Student: Which surface of the target, a bacterial pyridoxamine 5'-phosphate oxidase, does this 75-residue minibinder cover? Here are the two chains.
Target: MKTLVKTLTKSSVDKNPIKQFAKWYKEILQSGIKEPTAMTLATASKEGVPSVRTVLLKGYDENGFLFFTNYESRKGKELTENPVAELLFYWMDLQRQVRISGKVEKISKLESENYFKTRPLESKIGAWASKQSEVIPDREYLEKQFSEYEKKFKDNVPLPSNWGGFRLIPERFEFWQGRESRLHDRICYLKKNNVWEIVRLAP
Starting binder: MLTVDEFARRVARLFGLSPERERSLAAFIRRYAAEFDLDPRAPGALSEAAMRYLFKQGLDDDDDLYLEKMSRVFE

The predicted pose of the binder on its target:
Amino acid sequence: MKTLVKTLTKSSVDKNPIKQFAKWYKEILQSGIKEPTAMTLATASKEGVPSVRTVLLKGYDENGFLFFTNYESRKGKELTENPVAELLFYWMDLQRQVRISGKVEKISKLESENYFKTRPLESKIGAWASKQSEVIPDREYLEKQFSEYEKKFKDNVPLPSNWGGFRLIPERFEFWQGRESRLHDRICYLKKNNVWEIVRLAP
Amino acid sequence: MLTVDEFARRVARLFGLSPERERSLAAFIRRYAAEFDLDPRAPGALSEAAMRYLFKQGLDDDDDLYLEKMSRVFE
């Protein structure tokens, strides 16, 4: 594949990094990449011990980048105690990378409820049934738990406490465009005084 | 290259979707691609639309398991 893309410059990029991301995201969705929503999430403990894993981008807008996880997972616990992260998109089909760092917050209970309520009833009941039990004696126990929650909630299933999402609120973007030469384009957005400063970085 | 219908069939097999949900997924992909001016045959567009459908329907999986299943759709 030979992809000739426009030179990425301070003047060619959108002043709004979310719009610049949206432009690149649409281009990658049109490519041969099979997992465009996959991104690396870097987190760290309070002690600064880093960990990484692949997570899926569930959405983004002017308020940030949304992903979901079990709040009781390692990444969930690390983000709760140390609410900073970096996202990396590696889009090799177009020789591109995007790095996004910033603060992370749990999405609101209302927002989590809005996402949860759209799920099928059986899925909502299942989220409660599996939350309560990590080791079970047999299938009959699981069926009992499911039936008990079905009776308890009927068709109005509340959000479980460990279900929800995180939003990364960007403070820095880096757009990286590979080229055939070693002079790759690196355009960085830095949030200063609630405005984005755009700079070029050395390759 | 997968058609929308073949993609939806493979997703349905790997995620255990009913025939009704398989048809619903195919319809959703077409609407999503039309709304956002995407070629519905591009692998990225198919995968993005599937992610949105499965997540909103509560039919997705843990991210690692989701990625494993979705990678097999294109094999």
């Amino acid at each position: 594949m030979k992809t000739l893309v426009k030179t990425l410059t301070k003047s060619s990029v959108d002043k709004n990094p979310i719009k610049q991301f949206a432009k690149w995201y649409k281009e990658i969705l049109q490519s041969g990449i099979k997992e465009p929503t996959a991104m690396t999430l870097a987190t760290a403990s309070k002690e600064g011990v880093p960990s990484v894993r692949t997570v899926l981008l569930k959405g983004y807008d002017e308020n940030g980048f949304l992903f979901f996880t079990n709040y009781e997972s390692r990444k969930g616990k690390e983000l709760t105690e140390n609410p900073v992260a970096e996202l990396l998109f590696y889009w090799m089909d177009l020789q591109r990378q995007v790095r996004i760092s910033g603060k992370v917050e749990k999405i609101s209970k209302l927002e989590s409820e809005n996402y949860f309520k759209t799920r099928p009833l059986e899925s909502k009941i299942g989220a409660w049934a599996s939350k309560q039990s990590e080791v079970i004696p047999d299938r009959e126990y699981l069926e009992k738990q499911f039936s008990e929650y079905e009776k308890k909630f009927k068709d109005n299933v509340p959000l479980p406490s460990n279900w929800g999402g995180f939003r990364l609120i960007p403070e820095r973007f880096e757009f990286w465009q590979g080229r055939e030469s070693r002079l790759h384009d690196r355009i960085c957005y830095l949030k200063k005084n609630n405005v984005w400063e755009i700079v070029r970085l050395a390759p | 290259m997968l058609t929308v219908d073949e993609f939806a069939r493979r997703v349905a097999r790997l995620f255990g979707l009913s025939p009704e949900r398989e048809r619903s997924l195919a319809a959703f992909i077409r609407r999503y691609a039309a709304e956002f001016d995407l070629d519905p045959r591009a692998p990225g567009a198919l995968s993005e639309a599937a992610m949105r459908y499965l997540f909103k329907q509560g039919l997705d999986d843990d991210d690692d398991l989701y990625l494993e299943k979705m990678s097999r759709v294109f094999e």

Tutor: It covers a patch that is part greasy, part positively charged. One side is a helix carrying Tyr25, Lys26, Leu29 and Gln30, followed by a loop from Ser31 to Thr37. Next to these lie strand residues Thr54 to Leu56 and Lys58, with Phe68, Tyr115, Arg119 and Trp163 further along. The binder meets this patch with a loop around its Leu38, then helix 3, a short loop and helix 4. Everything said here about structure or binding is inferred by computation; none of it has been observed in an experiment.

Student: Step one is L38A+E48Q+K56A+F74Y. How is it predicted to change affinity for the target?

Tutor: It probably lowers it, and by a large margin, so the template stays as it was. In the template, the binder's Leu38 lies against the target's Lys26, Leu29 and Gln30, Glu48 hydrogen-bonds to Tyr25, and Phe74 covers Lys34. Lys56 only comes near Thr118 and Arg119. With all four mutations, the model gives no arrangement worth trusting, so there are no new contacts to read. Trimming Leu38 to alanine removes nonpolar bulk, which may contribute, but the four can't be separated.

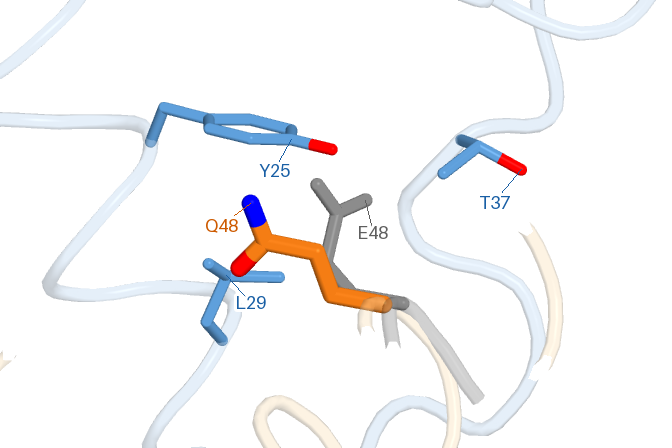
Close-up of E48Q laid onto the earlier design's pose, with the old side chain gray, the new one orange, and the target's Tyr25, Leu29 and Thr37 blue. In every panel, a dashed line is a polar contact in that particular model; some don't hold up in repeat predictions, and the text doesn't count them.

Student: Can R52Q, in helix 3, be regarded as beneficial for engagement of the target?

Tutor: Yes, it is predicted to be beneficial, and the template now carries it. Arg52 sat near the target's Lys58 without making much of it. Gln52 places a side-chain hydrogen bond on the backbone of Lys58. A likely reason is that a neutral, polar side chain suits this spot better than a second positive charge beside a lysine.

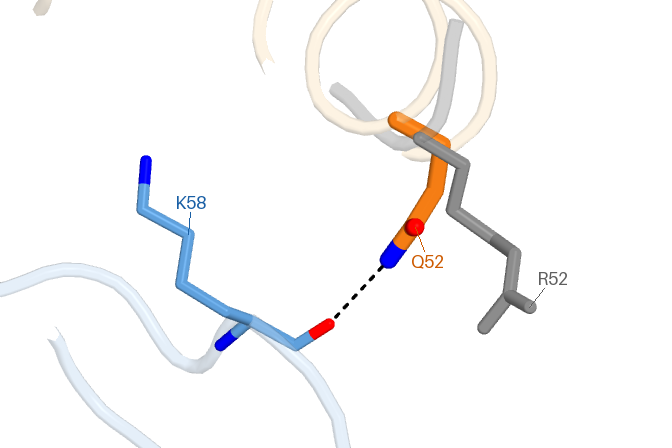
Close-up of R52Q beside the target's Lys58.

Student: Next is D63P, early in helix 4. Relative to the template, would it be expected to raise or lower predicted binding?

Tutor: Raise it, most likely, and it is carried forward. Asp63 touched the target's Val55 and Leu56 and hydrogen-bonded to the backbone of Leu56. Pro63 gives up that bond but keeps both contacts. Elsewhere, Gly44 gains a backbone bond to Ser31, and Leu67 reaches Ala38. Nonpolar proline plausibly suits nonpolar Val55 and Leu56, though the contacts alone don't fully account for the predicted gain.

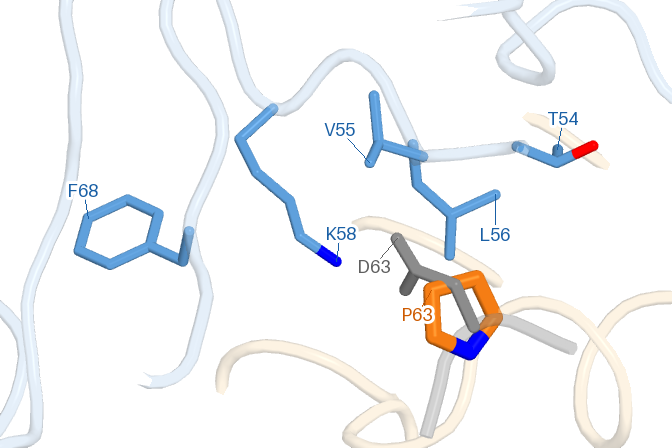
Close-up of D63P with the target's Thr54, Val55, Leu56, Lys58 and Phe68.

Student: Evaluate the effect of E48D, in helix 3, on the binder's predicted affinity.

Tutor: Affinity is predicted to decrease, so Glu48 stays in the template. Asp48 keeps the hydrogen bond to the target's Tyr25 and the contacts with Tyr25 and Leu29. The acid is the same but its side chain is shorter, and the listed contacts hardly explain the drop. The nearest clue is that Phe55 no longer rests on Arg119, while Pro43 regains Lys34.

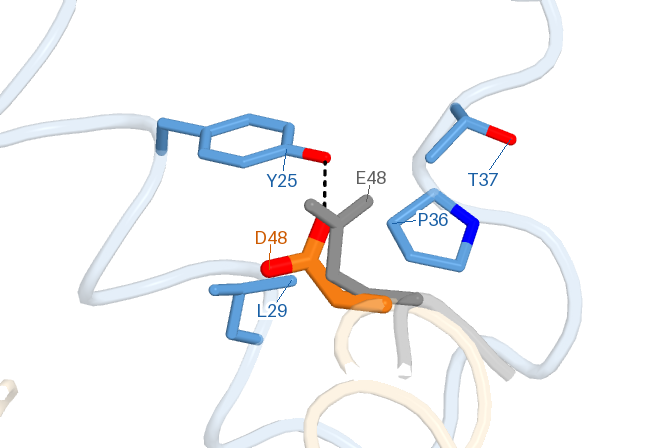
Close-up of E48D with the target's Tyr25, Leu29, Pro36 and Thr37.

Student: Could you say whether L38I+G44A+A45N+M70I is a favourable change for binding the target?

Tutor: No, it is predicted to be strongly unfavourable, and the template is kept. Leu38 covers Lys26, Leu29 and Gln30. Gly44 and Ala45, at the start of helix 3, pair through their backbones with Ile33 and Ser31, and with Leu29. Met70, in helix 4, lies against Glu35. The combined variant has no reliable modelled pose. Larger side chains at 44 and 45 might crowd that close backbone pairing, but nothing here isolates them.

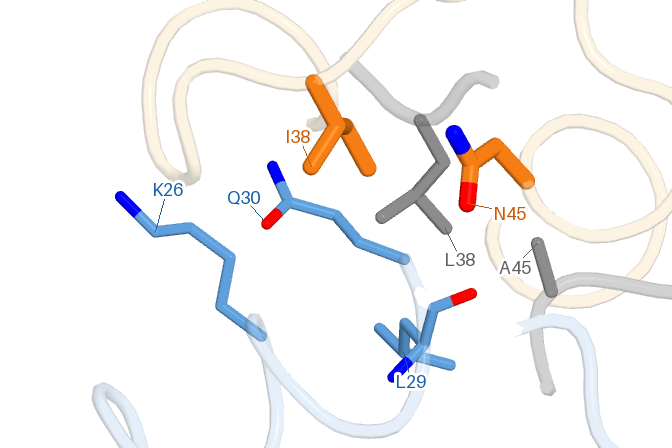
Close-up of L38I and A45N with the target's Lys26, Leu29 and Gln30.

Student: How is M51Y+K56E+Q57S+G58W, around the end of helix 3, predicted to change affinity?

Tutor: It probably lowers it by a large margin, so the template is unchanged. Tyr51 keeps Met51's contacts with the target's Thr37 and Lys58 and adds Leu56. The rest of the region moves, however: the binder shifts, Ser57 bonds to the backbone of Ser130 instead of Gln57's backbone bonding to Ser123, and Glu56 and Trp58 sit near new residues with little contact. Phe55 loses Phe68 and its backbone bond to Arg119. Replacing glycine with bulky tryptophan could force such a shift, though the blame can't be assigned to one mutation.

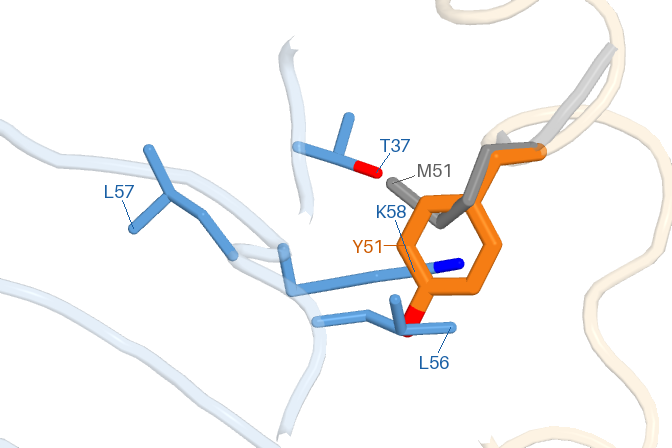
Close-up of M51Y, the old binder laid onto the new pose, with the target's Thr37, Leu56, Leu57 and Lys58.

Student: Can L38I+S47T+Q57G+D60K be regarded as beneficial?

Tutor: No, it is predicted to be detrimental, heavily so, and it is dropped. Before the change, Ser47's side chain bonds to the backbone of Lys34, Gln57's backbone bonds to Ser123, and Asp60 forms salt bridges with Lys58 and Arg119. Leu38 holds its usual nonpolar spot. No dependable pose emerges for the variant. Lysine at 60 would set a positive charge against two others, a plausible contributor among four.

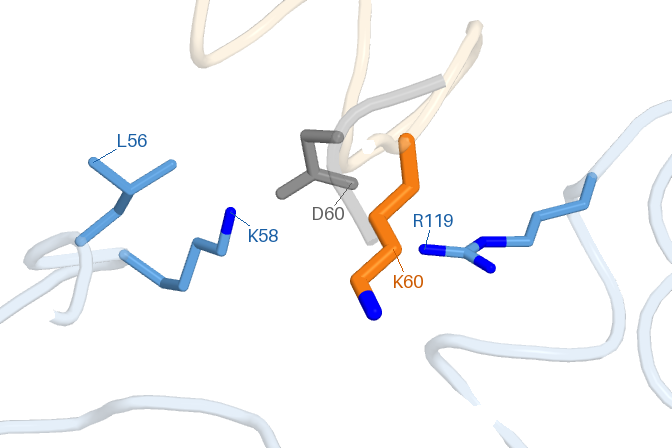
Close-up of D60K laid onto the earlier design's pose, with the target's Leu56, Lys58 and Arg119.

Student: Now L38D alone. Relative to the template, is it predicted to raise or lower expected binding?

Tutor: Lower it, most likely, so Leu38 remains. Asp38 does form a salt bridge with the target's Lys26 and a hydrogen bond to Gln30. In exchange, the neighbouring Asp37 loses its own salt bridge with Lys26, and the contact with Leu29 disappears. The new charge pair seems to replace an old one at the cost of nonpolar contact.

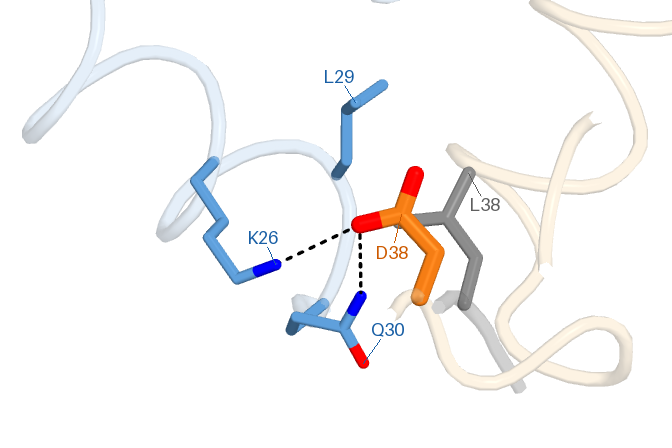
Close-up of L38D with the target's Lys26, Leu29 and Gln30.

Student: Evaluate the effect of K56R, in helix 3, on predicted affinity.

Tutor: No discernible effect is predicted, and the template keeps Lys56. Both side chains are positive and only skirt Thr118, Arg119 and Pro120 on the target. With so little contact to begin with, a like-for-like swap has little to alter.

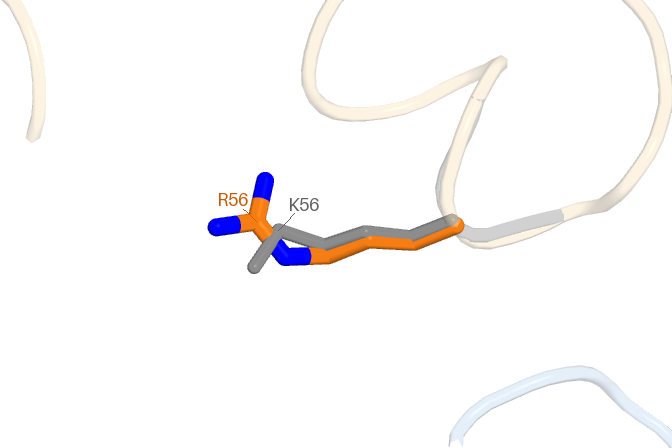
Close-up of K56R, where no target residue is close enough to be drawn.

Student: Could you say whether D60E, in the loop after helix 3, is favourable?

Tutor: Neutral, by prediction, so Asp60 stays. Glu60 keeps the salt bridge with the target's Lys58 and lies against it, but gives up the one with Arg119. Met51 also picks up Leu56, while Phe55 loses Arg119. The charge is unchanged, and these small gains and losses may roughly cancel.

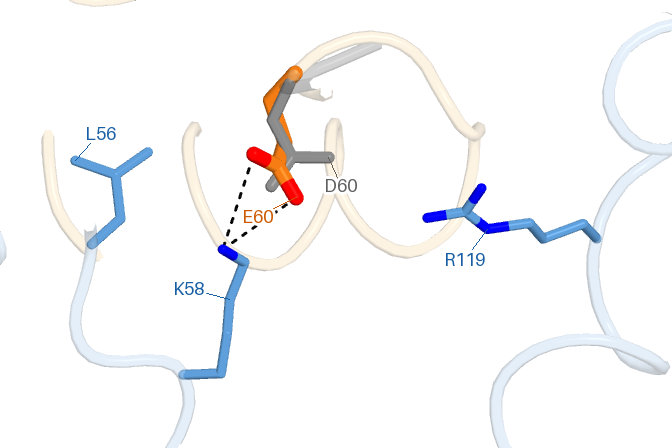
Close-up of D60E with the target's Leu56, Lys58 and Arg119.

Student: How is F74A, near the end of helix 4, predicted to change affinity?

Tutor: It probably lowers it, and the template retains Phe74. The phenylalanine lies over the target's Lys34, whereas Ala74 scarcely reaches it. Ser47 gains a hydrogen bond to Glu35 and Glu48 touches Thr37, but neither seems to make up for the lost aromatic bulk.

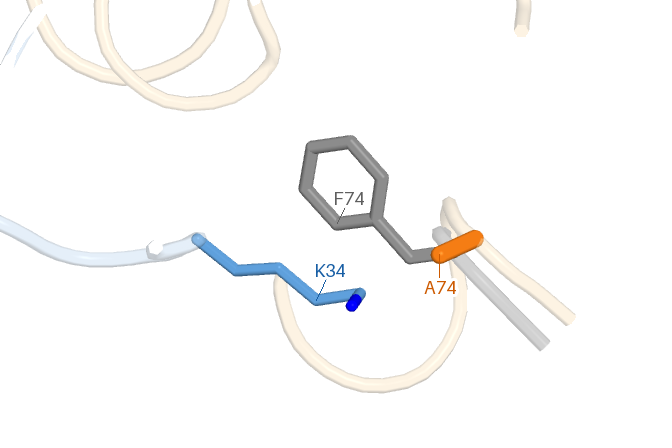
Close-up of F74A with the target's Lys34.

Student: Can D39Q, in the loop before helix 3, be regarded as beneficial?

Tutor: It is predicted to be inconsequential, so Asp39 stays. The binder's backbone at this position makes the hydrogen bond to the target's Gln30, and it does so with either residue. That is probably why the side chain matters little.

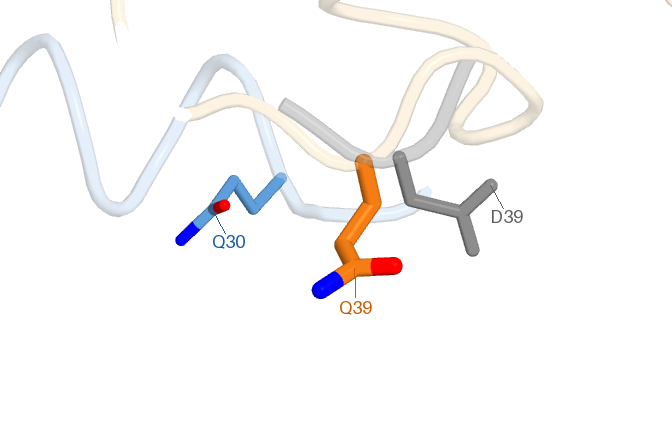
Close-up of D39Q with the target's Gln30.

Student: Relative to the template, is L67I, in helix 4, predicted to raise or lower expected binding?

Tutor: Neither; it would likely leave binding unchanged, and Leu67 is kept. Ile67 touches the same target residues: Glu35, Ala38, Thr54 and Leu56. The two side chains are equally greasy and similar in size, which fits the result.

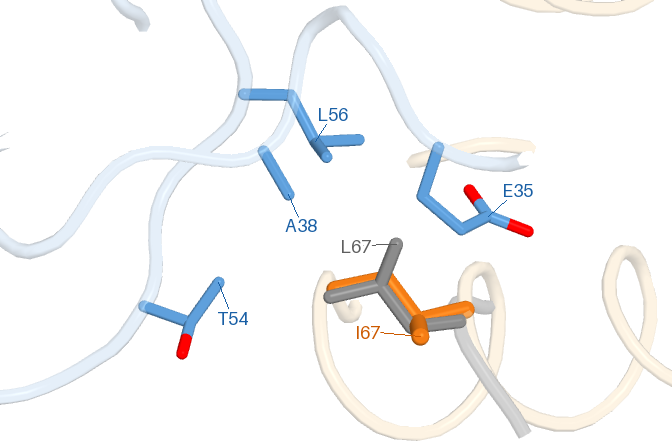
Close-up of L67I with the target's Glu35, Ala38, Thr54 and Leu56.

Student: Evaluate the effect of E48D+M51Y+Q57E+D60A on predicted affinity.

Tutor: Affinity is predicted to increase, and all four enter the template. Asp48 keeps Tyr25 and Leu29 and adds Thr37. Tyr51 spans Thr37, Leu56 and Lys58. Glu57 preserves the backbone bond to Ser123. Ala60 loses the salt bridges with Lys58 and Arg119, yet Gln52 now also bonds to Lys58's side chain and Asp61 to Trp163. Tyr51's wider contact may help, but no single mutation earns the credit, and E48D alone was predicted to hurt in the earlier template.

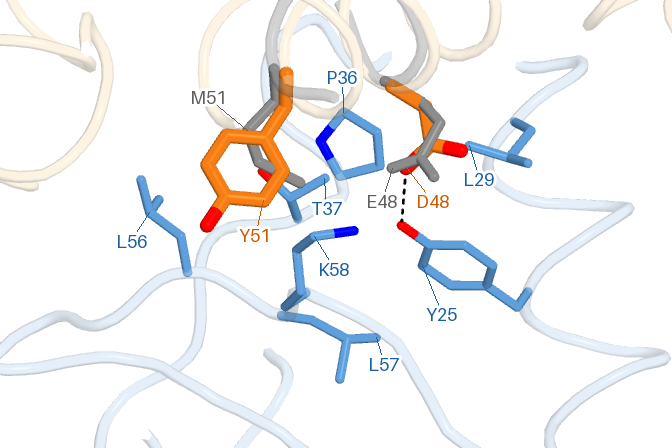
Close-up of E48D and M51Y with the target's Tyr25, Leu29, Pro36, Thr37, Leu56, Leu57 and Lys58.

Student: Could you say whether Y51F is a favourable change?

Tutor: Neutral, neither favourable nor harmful by prediction, so Tyr51 stays. Phe51 touches the same Thr37, Leu56 and Lys58. The ring remains and only the hydroxyl goes, which suggests that the hydroxyl adds little here.

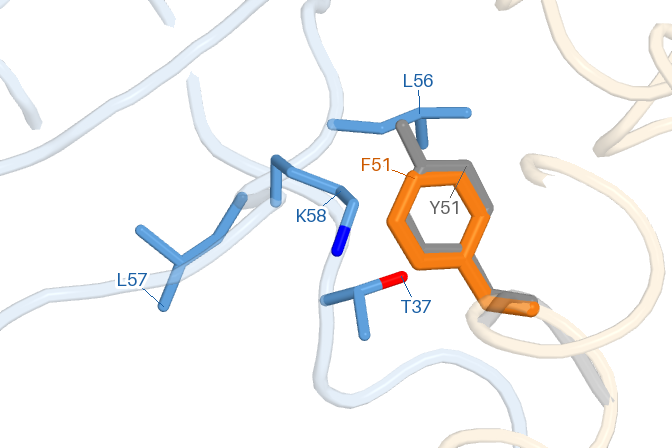
Close-up of Y51F with the target's Thr37, Leu56, Leu57 and Lys58.

Student: Where does that leave the design?

Tutor: The overall best is the template from the four-mutation step before this last one. It carries R52Q, D63P, E48D, M51Y, Q57E and D60A, and is predicted to bind far better than the start.
Final binder: MLTVDEFARRVARLFGLSPERERSLAAFIRRYAAEFDLDPRAPGALSDAAYQYLFKEGLADDPDLYLEKMSRVFE

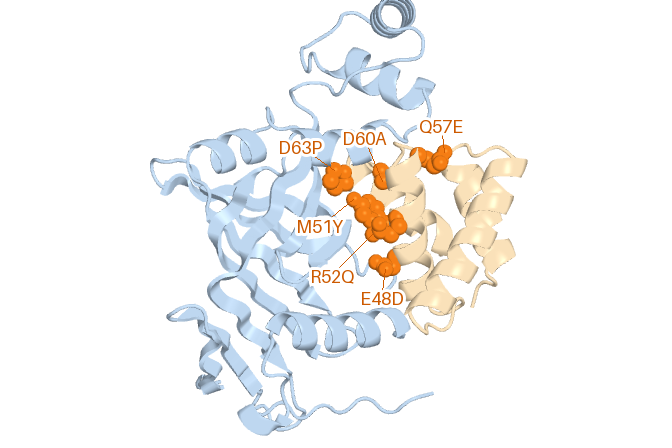
The whole final complex, target pale blue and binder pale orange, with the side chains that differ from the start as orange spheres.

Student: So what does this target want from a binder?

Tutor: The predictions favor leucine at 38, against Leu29 and beside Lys26; aspartate was worse there, and alanine and isoleucine appeared only in groups that failed. Asp37 can then serve Lys26. At 39 the backbone does the work, so the side chain is fairly free. Gly44 and Ala45 also pair through their backbones, and keeping them small is the cautious choice. Position 48 wants an acid for Tyr25, though whether glutamate or aspartate is better seems to depend on the surroundings. An aromatic ring at 51 fits Thr37, Leu56 and Lys58, glutamine at 52 suits Lys58, and Phe55 reaches Phe68 and Trp163. Helix 4 wants nonpolar side chains: proline at 63, leucine or isoleucine at 67, and a large aromatic at 74 over Lys34. Near Lys58 and Arg119, avoid adding positive charge; an acid at 60 is tolerated but may not be essential, since Asp61 pairs with Arg119 in the final model. Be wary, too, of bulk at Gly58, though that warning rests on a combined step.